# Design review: a minibinder for an archaeal PIN domain-containing protein

## The starting interface

The target is an archaeal PIN domain-containing protein, possibly a single domain of it: MEEILYDTNILIDLLKQNTENIKGYTTALNIVEYPKILKIKQLNIIYPTPRDYKTAITISKNLYKKGKPVPAIDIITAAIAINRKLTLLTKNIHFKYIKEVEEKLQLKLIKHSFSIKPS

The starting design is a 64-residue minibinder: QLSFFDFLMNPDAIQAFLDAAAEVFANGGDEEDFDASQFYDVNSPEEPTPEQKEEFERRVLEAQ

The predicted pose of the binder on its target:
């Protein structure tokens, strides 16, 4: 089973579709941003650690060298995904810039809202 | 001084943390020159207790 770290924008779409049987991970920071994520009881909540912030500092340094500012919340999210070898699922283009300086980031970047496929 | 757990609950503090690190790099420093103790008690527990996790969930649900 692929180990998915869900970003907030993906979870918002899934909640709108009443998709509450979602397995994988999210971060406590995403829940602070959008508390309704707690309705998805199957998600494992990752609490960031100082090690995640240490990784985030390194990512921030590399982004600074490239002149590509990215919000701190996105940098921390990427650090968590890297440290735990999770695949980050998101619509946020800022993670493309992070991937350019951190090849270890496993990224699935979605350009549009989820749709339910007919079976 | 904030514990690490309380620091996590404040998105603005997280941005200030990485902005401060970027300033160290802009001045020619590296990771070793950054002092995290300006932002949280580095001696605080790194992992939330079960009680802190329950409080976290209660607080964010009550804010809904």
């Amino acid at each position: 089973m692929e180990e998915i770290l869900y970003d907030t924008n993906i979870l918002i779409d899934l909640l709108k579709q009443n998709t509450e049987n979602i397995k994988g991970y999210t971060t406590a920071l995403n829940i602070v941003e959008y508390p309704k994520i707690l309705k998805i009881k199957q998600l494992n909540i990752i609490y960031p650690t100082p090690r995640d912030y240490k990784t985030a500092i390194t990512i921030s340094k590399n982004l600074y060298k490239k002149g590509k500012p990215v919000p701190a919340i996105d940098i921390i999210t990427a650090a968590i995904a890297i440290n735990r070898k999770l695949t980050l699922l998101t619509k946020n283009i800022h993670f493309k810039y992070i991937k350019e300086v951190e090849e270890k980031l496993q990224l699935k970047l979605i350009k549009h809202s989820f749709s339910i496929k007919p079976s | 001084q904030l514990s690490f757990f309380d620091f996590l609950m404040n998105p603005d503090a997280i941005q200030a943390f990485l902005d401060a690190a970027a300033e160290v790099f802009a001045n020619g420093g590296d990771e070793e020159d950054f002092d995290a103790s300006q932002f949280y008690d580095v001696n605080s527990p790194e992992e939330p207790t079960p009680e802190q996790k329950e409080e976290f969930e209660r607080r964010v649900l009550e804010a809904q």

All structures and binding effects here come from computational prediction, not laboratory measurement.

Binder helix 1 lies against target P48, P50 and Y53. Helix 2 runs along target Y53, I57 and A72, and the following loop reaches target K61. Helix 3 covers target I31, V32, P35, L38 and Y47.

Each design modifies the template, the best design so far, and is carried forward only if it improves on it. Residues belong to the binder unless labelled as the target's.

## Helix 2, helix 3 and the loop between them

L18F+K53Y changes a leucine against target A56, I57, A72 and I75, and a lysine on target Y47. The binder with this pair is predicted to underperform the template. F18 adds target Y53 and the new tyrosine keeps the lysine's partner, but I14 loses its packing and Q15 its hydrogen bond to the backbone of target A72. The larger ring may displace helix 2.

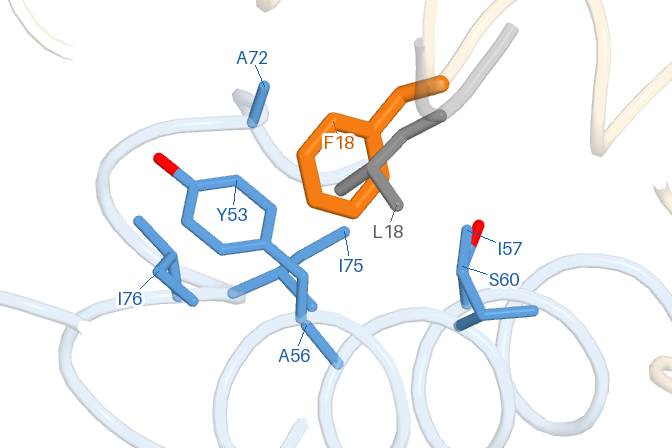
L18F near target Y53, I57 and A72, with the old side chain gray, the new one orange and target residues blue. Dashes in these pictures mark polar contacts in a single prediction; some don't hold up in repeat predictions, and the text doesn't count them.

E46K+L61I alters residues resting on target P50 and L38, respectively. With both, the modelled complex seems more loosely bound. Those contacts persist and do not explain the decline.

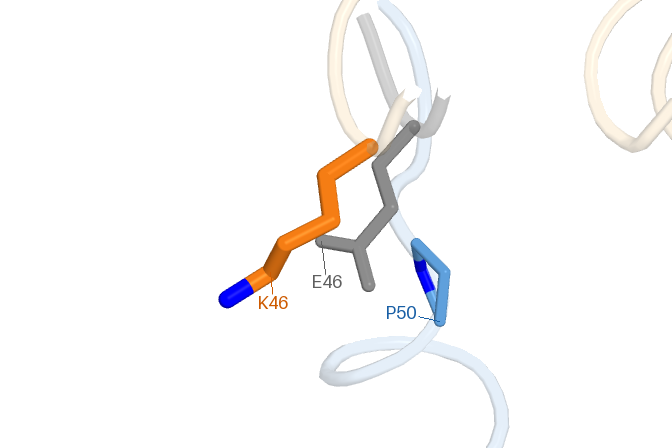
E46K beside target P50.

E31Y+E57L+Q64L replaces E31, which hydrogen-bonds to target T58 and forms a salt bridge with target K61, plus residues on target L38 and P35. This variant is predicted to be a much weaker binder. Both leucines retain their partners, while Y31 touches only target I57, so the lost polar bonds may contribute.

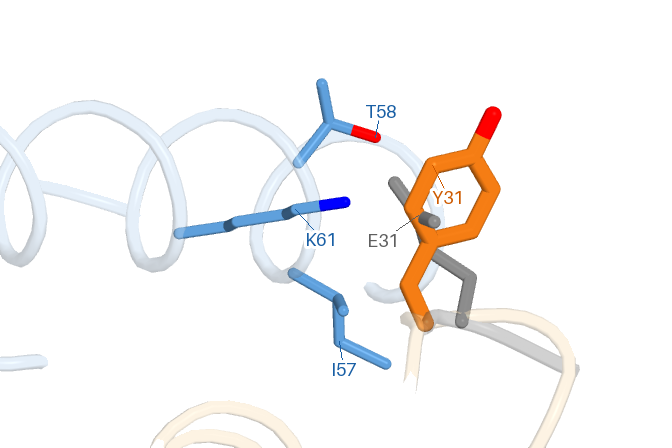
E31Y beside target I57, T58 and K61.

## Helix 1 and the surrounding contacts

F4L+F17R+E31R changes E31 alongside F4, which spans target P48, T49, P50 and Y53, and F17, on target Y53 and I57. This binder is expected to underperform the template. L4 keeps only target P50, R17 only target Y53, and R31 merely grazes target I57. Thinner packing and added positive charge near target K61 are plausible costs.

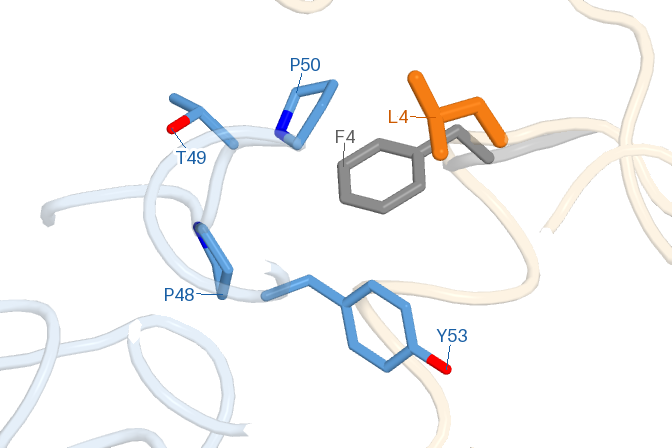
F4L against target P48, T49, P50 and Y53.

F5Y+F25L+Q64M changes residues that respectively skim target Y47, cover target I57 and K61, and meet target P35. The modelled complex seems far more loosely bound. Y5 settles onto target Y47 and M64 adds target K36, but L25 leaves target I57 and E31 loses its salt bridge. The losses apparently outweigh the gains.

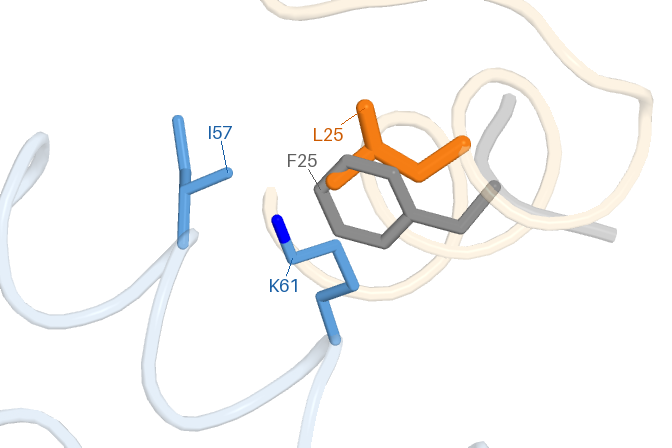
F25L beside target I57 and K61.

E46L+E57Q neutralizes the glutamates on target P50 and L38. The variant is a weaker binder in the prediction. Contacts are unchanged, although removing negative charge could matter against this lysine-rich target.

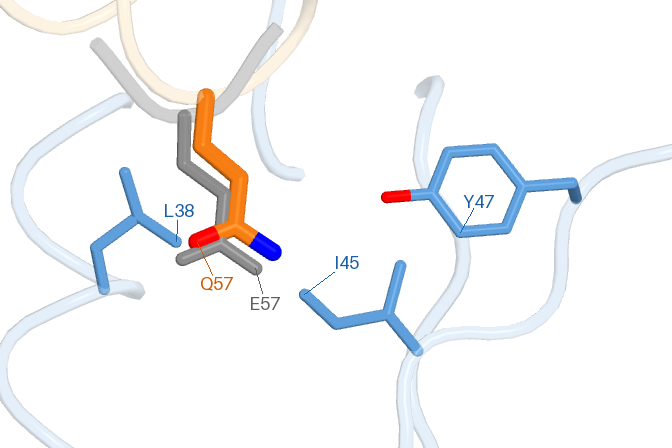
E57Q near target L38, I45 and Y47.

## Around target Y53 and K61

L8M+E31P replaces a leucine on target P48 and Y53 and the glutamate bonded to target T58 and K61. This binder is predicted to outbind the template and replaces it. M8 adds target Y47 and a backbone hydrogen bond to target Y53, while P31 lies against target I57 and K61 without the polar bonds. Flexible methionine may fit better, but neither substitution is tested alone.

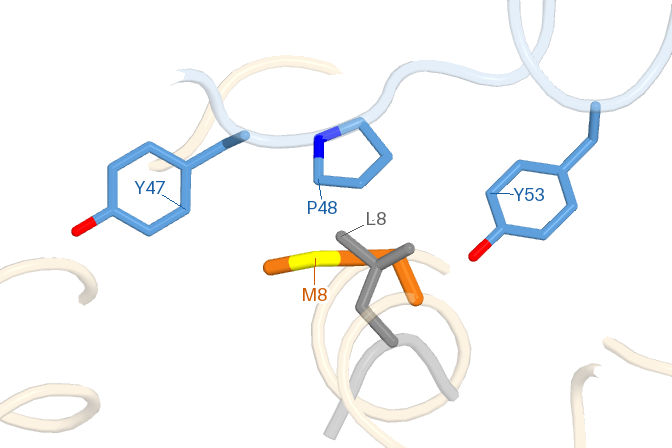
L8M among target Y47, P48 and Y53.

D6E+I14D changes D6, which has no lasting target contact, and I14, on target L29, Y53 and A72. The modelled complex seems more tightly bound, and this design becomes the template. E6 stays uninvolved, while D14 hydrogen-bonds to target Y53 and reaches target I76. M8 releases that tyrosine, and the G29 backbone bonds to target K61. A small polar partner plausibly suits the tyrosine's hydroxyl.

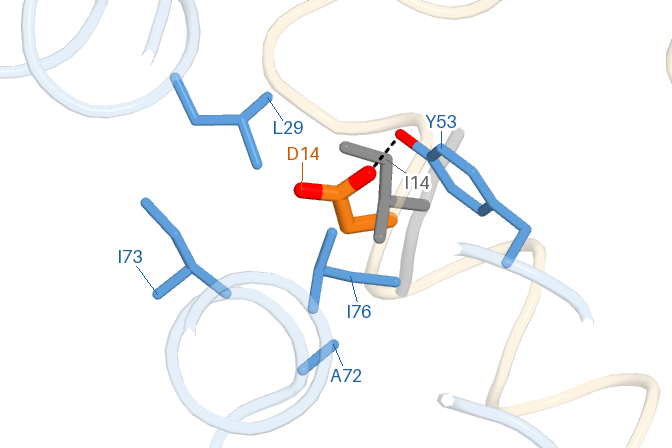
I14D near target L29, Y53, A72 and I76.

D14Y+G29L+L61Y replaces both newly hydrogen-bonded residues and the leucine on target L38. The variant is computed to be a much weaker binder. Y14 adds target I73 but forfeits its hydrogen bond, and neither L29 nor Y61 holds a stable contact. Extra bulk seems a poor exchange for those interactions.

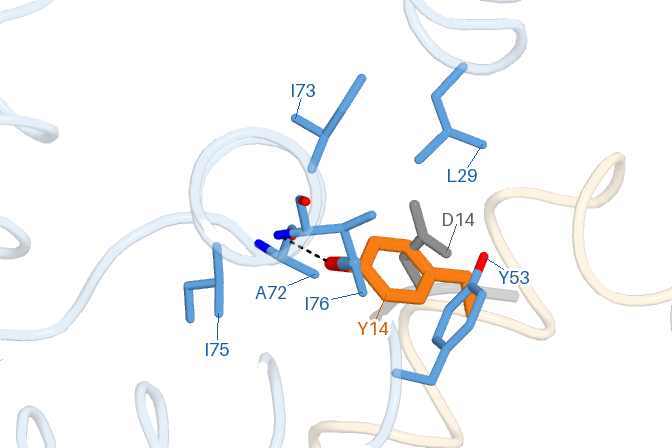
D14Y near target Y53, A72, I73 and I76.

## The target Y47 surface and the binder's loop

P48L+F56M+E57Q changes the proline on target Y47, the ring spanning target A28, I31, V32 and Y47, and the glutamate on target L38. This binder is predicted to underperform the template badly. It cannot be placed reliably, so its contacts are unknown; losing the broad aromatic surface is one possible cause.

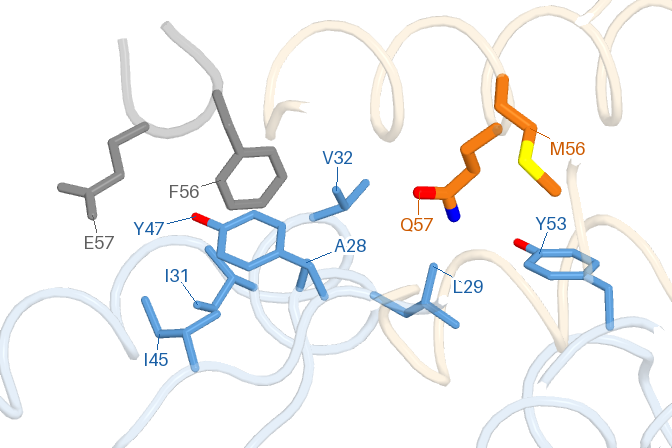
F56M+E57Q laid onto the template's pose, near target I31, V32 and Y47.

F4Y+G29A+F56L alters the ring on target P48, T49, P50 and Y53, the glycine bonded to target K61, and the widely contacting F56. The modelled complex seems much more loosely bound. Y4 hydrogen-bonds to the backbone of target P48 and T49, but L56 retains only target Y47. Target K61 loses both its backbone partner and a salt bridge from D30. Either loss could outweigh the new bonds.

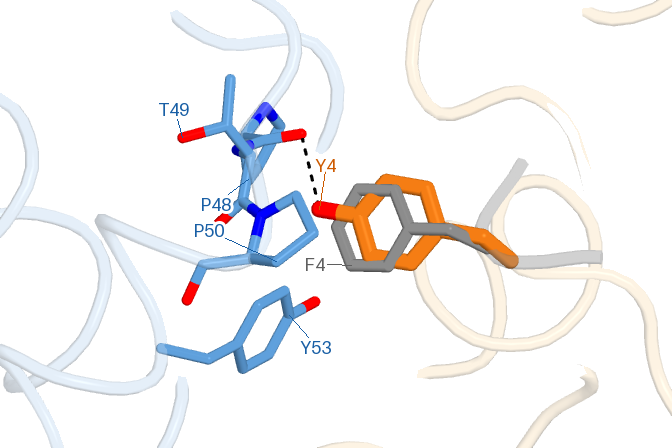
F4Y against target P48, T49, P50 and Y53.

Q15E+E46I changes the glutamine bonded to target A72 and the glutamate on target P50. This variant is expected to be a far weaker binder. E15 keeps the bond and I46 adds target T49, yet G29 and D30 lose their bonds to target K61. The damage may therefore be indirect.

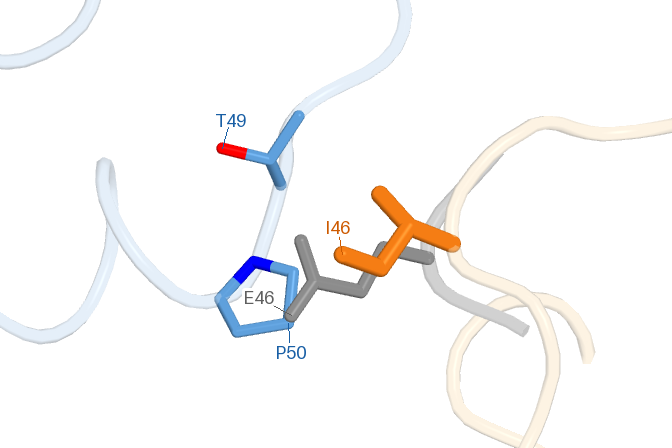
E46I beside target T49 and P50.

G29Q+F34V+F56V replaces the glycine at target K61, a ring on target I57, and the ring bridging target I31, V32 and Y47. The binder is predicted to fall far short of the template. No dependable placement emerges; valines may be too small to cover these surfaces.

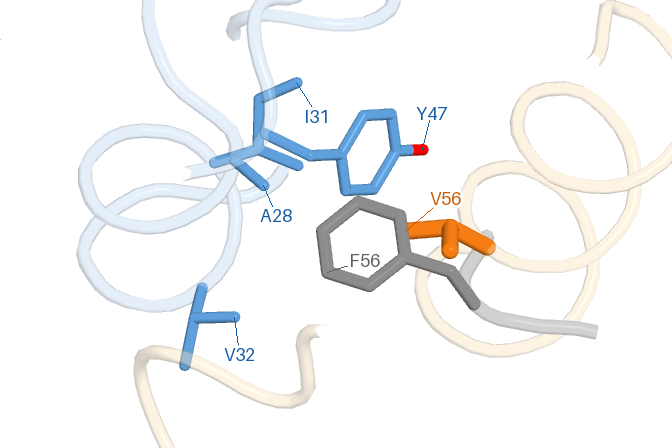
F56V near target A28, I31, V32 and Y47.

## The C-terminus near target P35

V60I+Q64S changes a valine on target I31, V32 and P35 and the terminal glutamine on target P35. The modelled complex seems about as tightly bound, so the template stays. I60 adds target L38 and S64 keeps its partner, suggesting some tolerance of size here.

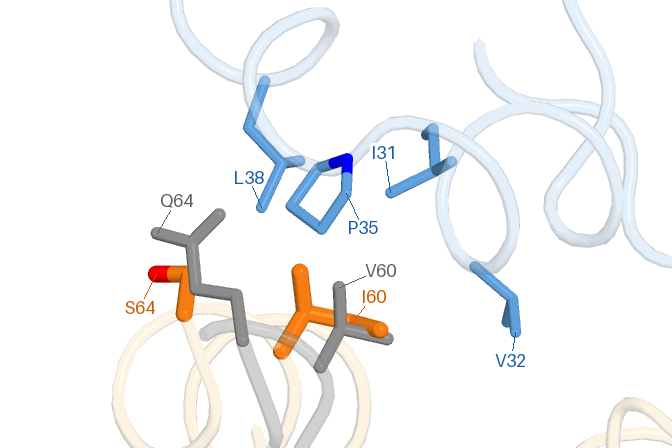
V60I+Q64S near target I31, V32, P35 and L38.

G29D+P48M+Q64V alters residues touching target K61, Y47 and P35, respectively. The variant is predicted to be a much weaker binder. It shifts on the target, none of the new residues maintains contact, and the D30 salt bridge disappears. Glycine and proline may have been setting the loop's shape.

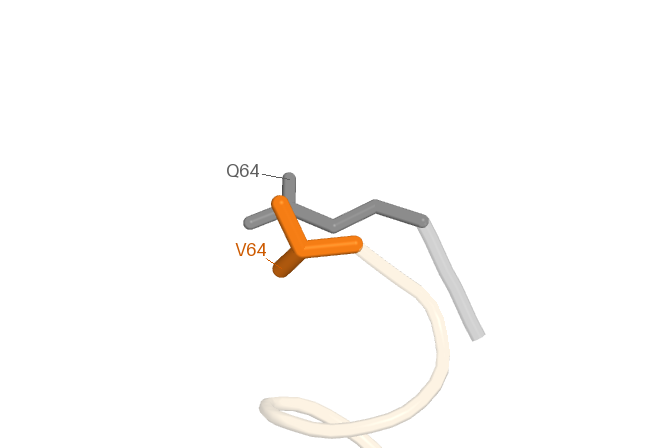
Q64V with the old binder laid onto the new pose and no target residue close enough to draw.

## The target helix from Y53 to K61

F4M+D14T+P31E changes the ring beside target P48 and P50, the aspartate bonded to target Y53, and the proline on target I57 and K61. This binder is predicted to outbind the template and takes its place. M4 gives up target P48, T14 preserves the hydrogen bond, and E31 regains its bonds to target T58 and K61. Y40 gains target Y53, while G29 loses its backbone bond. The restored polar pairing may help, though no substitution is isolated.

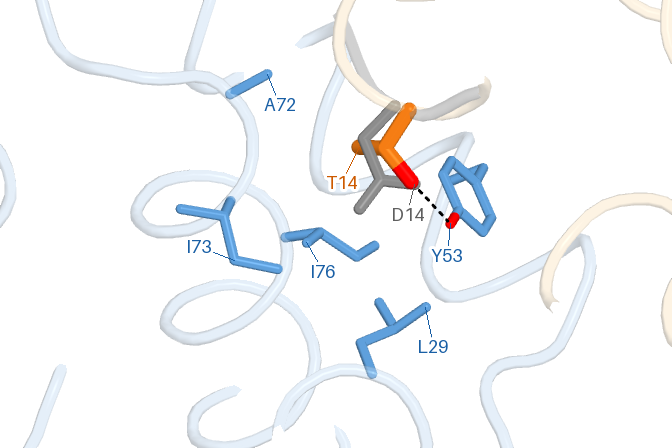
D14T near target Y53, A72 and I76.

L18K+Y40K replaces the leucine among target A56, I57, A72 and I75 and the tyrosine on target P50 and Y53. In the prediction, the complex seems far more loosely bound. Its arrangement is uncertain, but burying lysine in the leucine's nonpolar pocket would likely be costly.

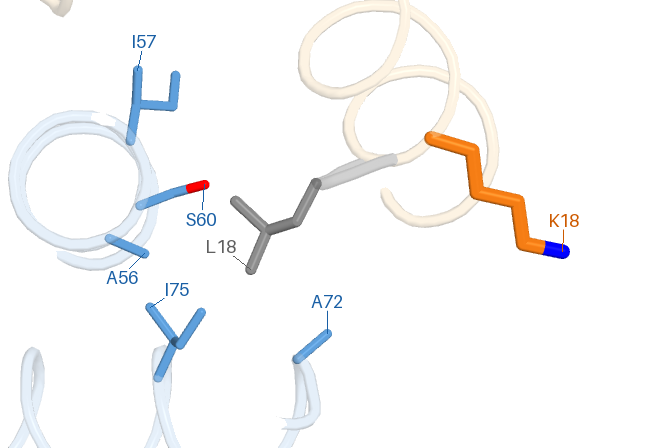
L18K laid onto the template's pose, near target A56, I57, A72 and I75.

## What the target wants

The best design is the one produced by F4M+D14T+P31E: QLSMFEFMMNPDATQAFLDAAAEVFANGGDEEDFDASQFYDVNSPEEPTPEQKEEFERRVLEAQ

It differs from the start by F4M+D6E+L8M+I14T and is predicted to bind far better, with a confidently modelled interface.

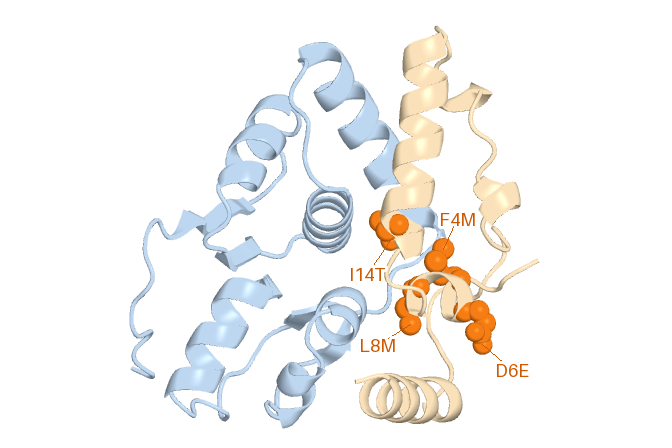
The final complex, with the target pale blue, the binder pale orange and side chains that differ from the start as orange spheres.

The predictions favor hydrophobic coverage: leucine at 18 between target A56 and I75, phenylalanines at 17 and 34 on target I57, and phenylalanine at 56 across target A28, I31, V32 and Y47. Methionines suit positions 4 and 8. They also favor a small hydrogen-bonding residue at 14, threonine or aspartate, facing target Y53, and acidic D30 and E31 beside target K61, although proline at 31 also appears in an improved design.

Designs fare worse in the predictions when they put a ring or lysine at 18, put tyrosine at 14, shrink F25 or F56, or replace G29, E46, P48, E57 or L61. Because every design combines substitutions, these are cautions rather than isolated effects. Positions 60 and 64 appear to tolerate modest changes, but added contacts alone do not ensure stronger predicted binding.